Interviewer: What is the target?

Designer: A bacterial HicB family antitoxin from a type II toxin-antitoxin system, or possibly one domain of it. The binder is a nanobody.

Interviewer: The target sequence is METLLQVDIEELENGEYLVTSHDLADLIAQGRTVAEALEIAADLARKLYESYKDRELPVPPIFTQSKPLKKASIPVNIP

The starting nanobody is EVQLVESGGGLVQAGGSLRLSCVASGIITDDNPMAWYRQPPGNERDWVATIYRDSTKYADSVKGRFTVSRDNAKNTLYLQMNSLEPEDTATYYCWDSNYNIWGQGTLVTVSS

Co-folded model of the target and the binder:
Amino acid sequence: METLLQVDIEELENGEYLVTSHDLADLIAQGRTVAEALEIAADLARKLYESYKDRELPVPPIFTQSKPLKKASIPVNIP
Amino acid sequence: EVQLVESGGGLVQAGGSLRLSCVASGIITDDNPMAWYRQPPGNERDWVATIYRDSTKYADSVKGRFTVSRDNAKNTLYLQMNSLEPEDTATYYCWDSNYNIWGQGTLVTVSS
Repeated sequence: METLLQVDIEELENGEYLVTSHDLADLIAQGRTVAEALEIAADLARKLYESYKDRELPVPPIFTQSKPLKKASIPVNIP
Repeated sequence: EVQLVESGGGLVQAGGSLRLSCVASGIITDDNPMAWYRQPPGNERDWVATIYRDSTKYADSVKGRFTVSRDNAKNTLYLQMNSLEPEDTATYYCWDSNYNIWGQGTLVTVSS
């Protein structure tokens, strides 16, 4: 199942990008570009999901929802 | 085998301070988030704080009172807990995202 995680993106003073989420309070990711930060955030969200299941913790509601995504914007890093 | 061992828990009066440590048997780095969770007696385990590189994030209930830090040379994650309240009574666990493992926990009891 694929789920959609709402994230907040903030540019830090060092020029990197911080990603956090209201849907997943313990999510924090950072990357040199928005694309990198989003990739790291997705990987961490999967790890957090696994850790909730392994600990018998309540699974955050975002992981039980599925909506089709028909349009999106993808950050692309052009060297 | 990588293990996490928490220590520093104990009995403290309200308003007091404790510093928790989480020592990893493997190498920890800034490349992966590490976090603290806590489980109050009779309640579910709640997220407390996360550190990733130079960035930290805290649950609202602990902001301004708790500080997470790490010392990669010692393979240790810390949680400095100040202005403790009875509601902070819980078993505290550390978590490492790289190995996706948890420690055994250390008990903190805050008396009024």

Where is the site?

Designer: Numbering sequentially along each chain, it spans the target's strand residues T20 and Q30, the loop around D26 and I28, and a helical face including L44, K47, L48 and S51. Every structure and outcome here is a prediction, with no measured affinity behind it.

Interviewer: What happens with T56F and K57Y in the binder's CDR2?

Designer: That mutant ranks lower. T56 only grazes the target's I28, but K57 rests against target T20 and hydrogen-bonds to the A25 backbone. The mutant has no reliable docked arrangement, so neither replacement can be singled out.

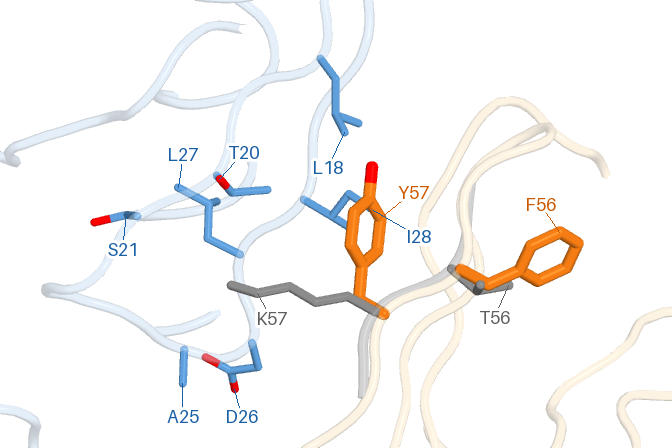
T56F and K57Y, overlaid on the earlier pose near target T20, A25 and I28, with old side chains gray, new ones orange and target residues blue. In every panel, a dashed line is a polar contact in that particular model; the text follows the consensus of the predictions, so the two can differ.

Interviewer: And Y52R with R53K, in the same loop?

Designer: This pair also ranks lower than the start. The binder's Y52 lies across target I28, A29 and Q30, while R53 forms a salt bridge with target E16. The new placement is uncertain, though a charged arginine may suit that partly nonpolar patch poorly.

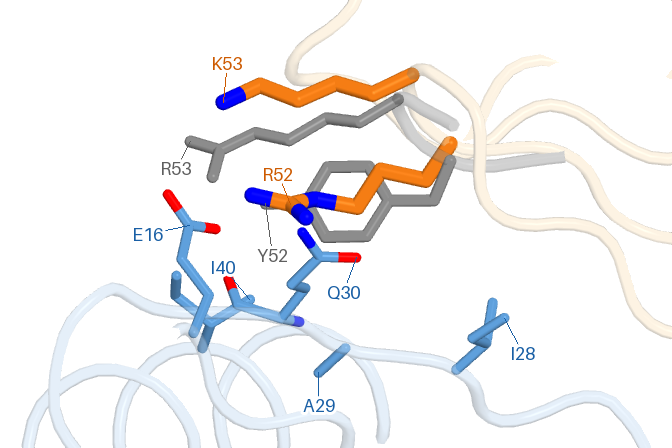
Y52R and R53K, overlaid on the earlier pose near target E16, I28, A29 and Q30.

Interviewer: What about D54T in CDR2 with S97L in CDR3?

Designer: The mutant ranks higher and becomes the best design so far. The binder's D54 has no lasting contact, whereas threonine hydrogen-bonds to target Q30. S97 only brushes target L44 and K47; leucine nestles against both and L48, plausibly burying greasy helix surface. Binder R53 also trades its salt bridge for a hydrogen bond to the Q30 backbone. Either replacement could drive the gain.

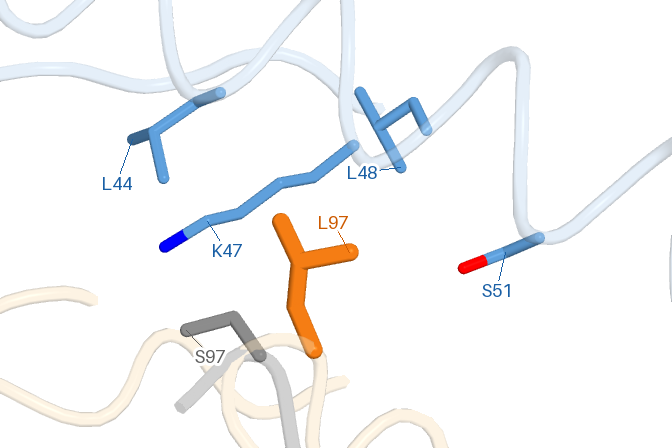
S97L beside target L44, K47, L48 and S51.

Interviewer: How do S55N and K57T fare on that new design?

Designer: Together they rank lower. The binder's S55 touches target I28 and hydrogen-bonds to Q30, while K57 reaches the target backbone at S21 and A25. Threonine is probably too short to do that, but the mutant's docking is too uncertain to confirm it.

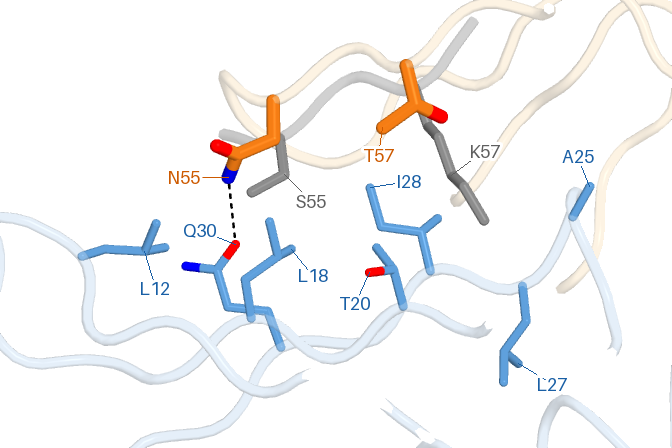
S55N and K57T near target T20, A25, I28 and Q30.

Interviewer: What does R53T do alone?

Designer: It ranks far lower. This CDR2 arginine leans on target Q30 and hydrogen-bonds to its backbone. With threonine, no dependable complex emerges, which suggests that arginine's reach or charge matters here.

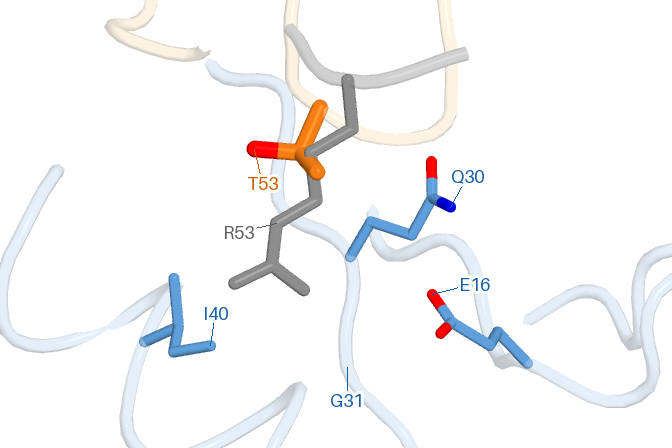
R53T, overlaid on the earlier pose near target E16, Q30 and G31.

Interviewer: And T54D with L97D?

Designer: The ranking falls far lower. The replacements remove the threonine bonded to target Q30 and the leucine covering the helix. The resulting placement is unclear, but burying aspartate beside target L44 and L48 would likely be costly, even with K47 nearby.

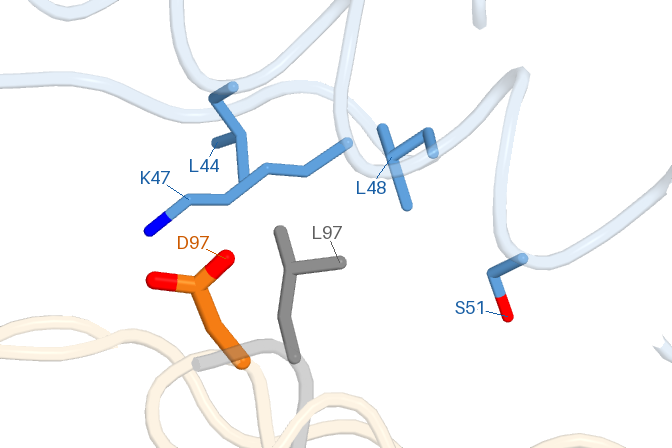
L97D beside target L44, K47 and L48.

Interviewer: What about K57Y by itself?

Designer: Far lower than the best design so far, with no convincing binding mode. Lysine's flexible chain lies along target T20, and its amine can donate hydrogen bonds to backbone oxygens at S21 and A25. A bulky, neutral tyrosine presumably cannot reproduce that fit.

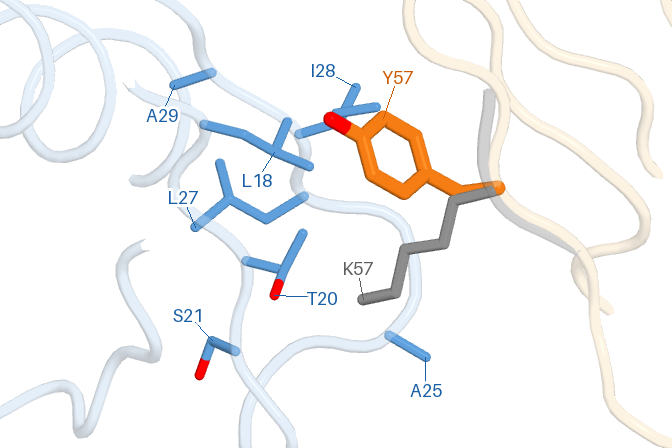
K57Y, overlaid on the earlier pose near target T20, S21 and A25.

Interviewer: Suppose K57Y comes with L97F?

Designer: That mutant ranks far lower too, and its docking is unresolved. The lysine's backbone bonds and the leucine's helix contacts are both at stake. Since K57Y alone causes a large drop, this says little about phenylalanine.

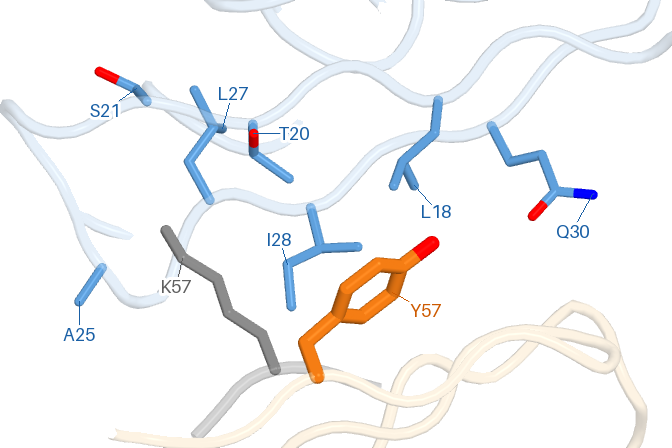
K57Y near target T20, S21, A25 and I28.

Interviewer: How about P33V in CDR1 with Y52V?

Designer: It ranks about level, so neither is kept. The binder's P33 meets target L44, whereas V33 only skims I28. V52 holds onto target I28 but gives up A29, Q30 and I40. Binder R53 regains its salt bridge with E16, and S55 adds a backbone hydrogen bond to Q30, perhaps compensating. In this pairing, the aromatic ring appears dispensable.

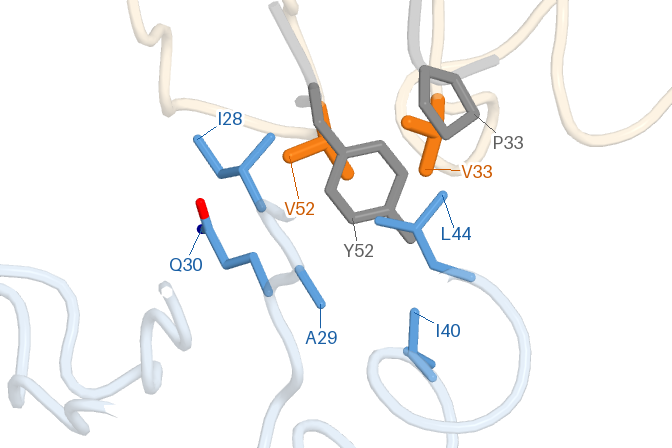
P33V and Y52V near target I28, Q30, I40 and L44.

Interviewer: And Y52T with N100E in CDR3?

Designer: Those rank far lower, leaving no trustworthy placement. Besides losing the tyrosine's packing, the binder loses N100, which hydrogen-bonds to target S51 and D54 and, through its backbone, R55. Glutamate might repel the target's D54, although its effect is not isolated.

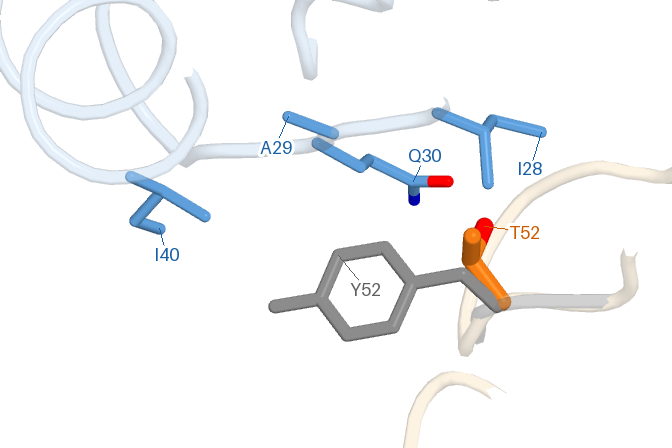
Y52T, overlaid on the earlier pose near target I28, A29, Q30 and I40.

Interviewer: What comes of S55V and L97S?

Designer: A lower-ranking mutant, whose position on the target is uncertain. Valine lacks the hydroxyl that binder S55 offers target Q30, and serine covers less of the helix than leucine. Either loss could explain the result.

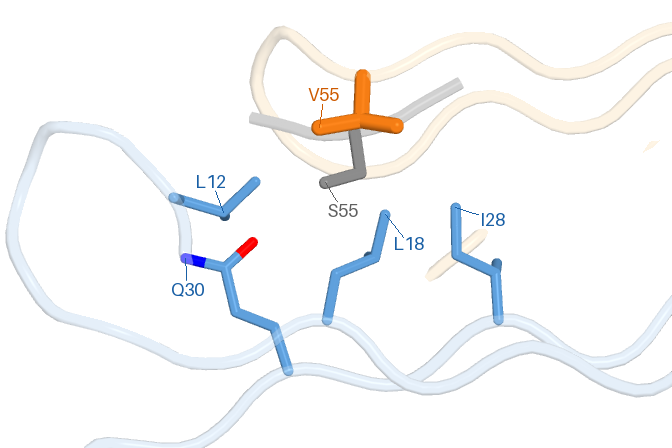
S55V near target L18, I28 and Q30.

Interviewer: And L97F on its own?

Designer: The rank is essentially unchanged, and leucine stays. Phenylalanine still presses against target L44 and L48, though no longer K47. This patch seems to accept either hydrophobic shape, with no reward for extra bulk.

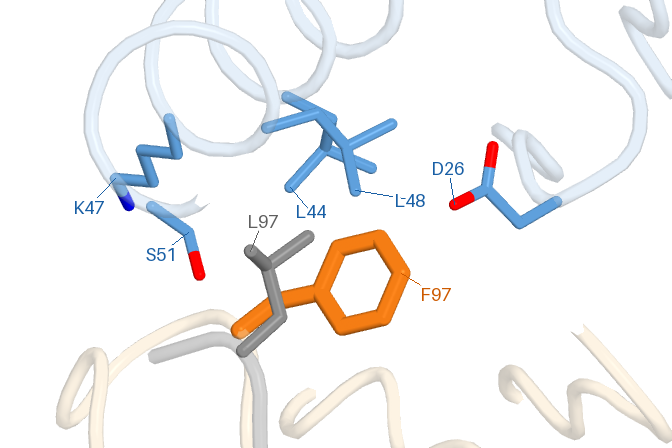
L97F beside target L44, K47 and L48.

Interviewer: What about W95L in CDR3?

Designer: It ranks higher, giving a new best design so far. Tryptophan sits against the target's L48, S51 and Y52, whereas leucine only grazes L48 and S51. Binder K57 picks up target I28 while other contacts lapse, so the contacts do not explain the gain. Perhaps the large ring crowds the interface.

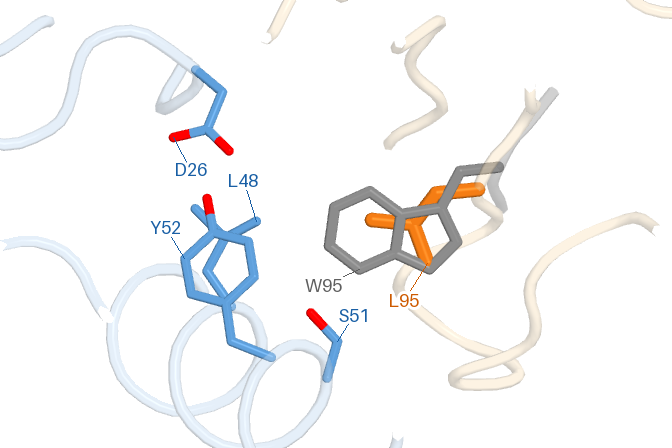
W95L near target L48, S51 and Y52.

Interviewer: On that design, how do T50S in CDR2 and L95M do?

Designer: Higher again, and both are carried forward. Like threonine, binder S50 hydrogen-bonds to the target's D26 backbone and touches I28. M95 just brushes target L48. Elsewhere, the binder's T54 gains a backbone hydrogen bond to Q30, and N100 bonds to target S51. The interface may settle more closely, but the credit cannot be divided.

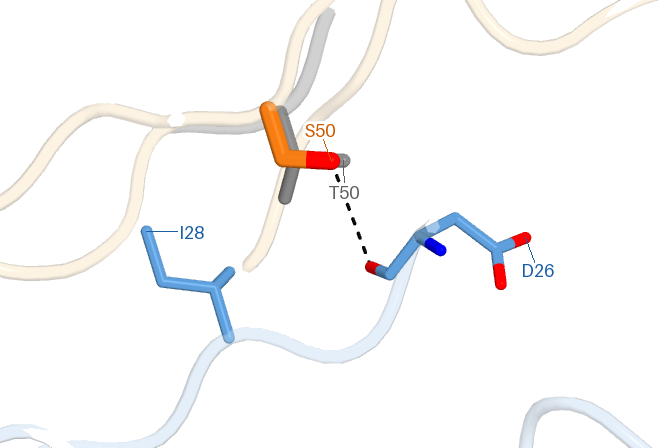
T50S beside target D26 and I28.

Interviewer: What about S50T with Y52F?

Designer: This mutant ranks lower. Binder T50 keeps serine's contacts, and F52 keeps tyrosine's while adding target L44. The chemical changes are just an added methyl and a lost hydroxyl, and the contacts offer no clear reason for the drop.

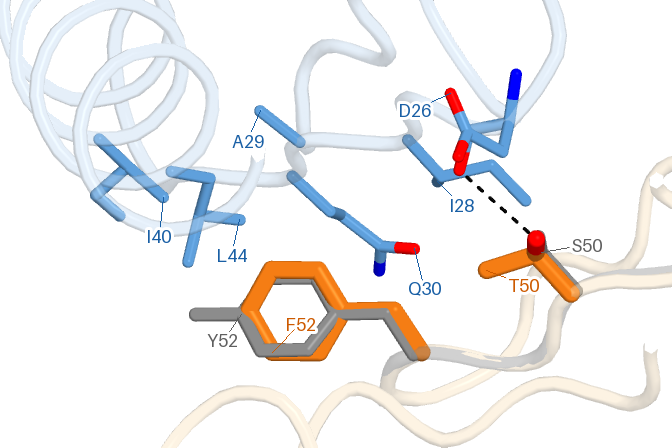
S50T and Y52F near target D26, I28, Q30, I40 and L44.

Interviewer: And I51Y in CDR2 with L97N?

Designer: They rank lower than the best design so far. The binder's I51 scarcely reaches target I28, and tyrosine makes no persistent contact. Polar N97 retains target L48 but loses L44 and K47. Binder S50 also loses its bond to the D26 backbone, and T54 its backbone bond to Q30, so both loops may contribute.

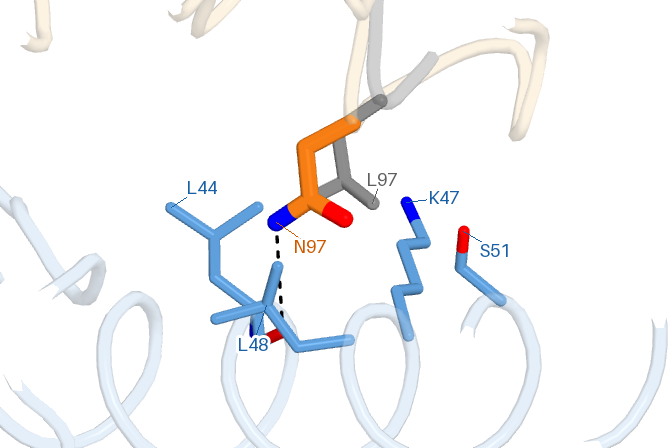
L97N beside target L44, K47 and L48.

Interviewer: Which design comes out best overall?

Designer: The one carrying T50S, D54T, W95M and S97L. It ranks far higher than the start, with a confidently predicted interface.

Its sequence is EVQLVESGGGLVQAGGSLRLSCVASGIITDDNPMAWYRQPPGNERDWVASIYRTSTKYADSVKGRFTVSRDNAKNTLYLQMNSLEPEDTATYYCMDLNYNIWGQGTLVTVSS

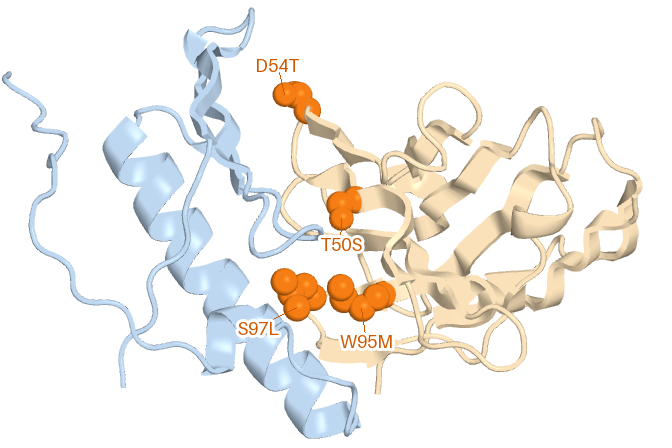
The final complex, with the target pale blue, the binder pale orange and side chains differing from the start as orange spheres.

Interviewer: So what does this target want from a binder?

Designer: The predictions favor polar recognition along its strand and loop, with hydrophobic cover on its helix. In the binder's CDR2, that means arginine at 53 and small hydroxyl side chains at 54 and 55 around target Q30, serine at 50 against the D26 backbone, and lysine at 57 reaching the A25 backbone. Binder Y52 covers target I28, though valine is tolerated there alongside P33V.

In CDR3, they favor leucine or phenylalanine at 97 against target L44 and L48, something slimmer than tryptophan at 95, and retaining N100 by target S51 and D54. Framework residues Y37 and W47 flank the target's D26, and W102 meets its helix, although replacements there are untested.

The clearest things to avoid are R53T and K57Y. Polar or acidic residues at 97 and glutamate at 100 also look unfavorable, though that evidence comes from paired replacements. More contact alone does not guarantee a higher predicted rank.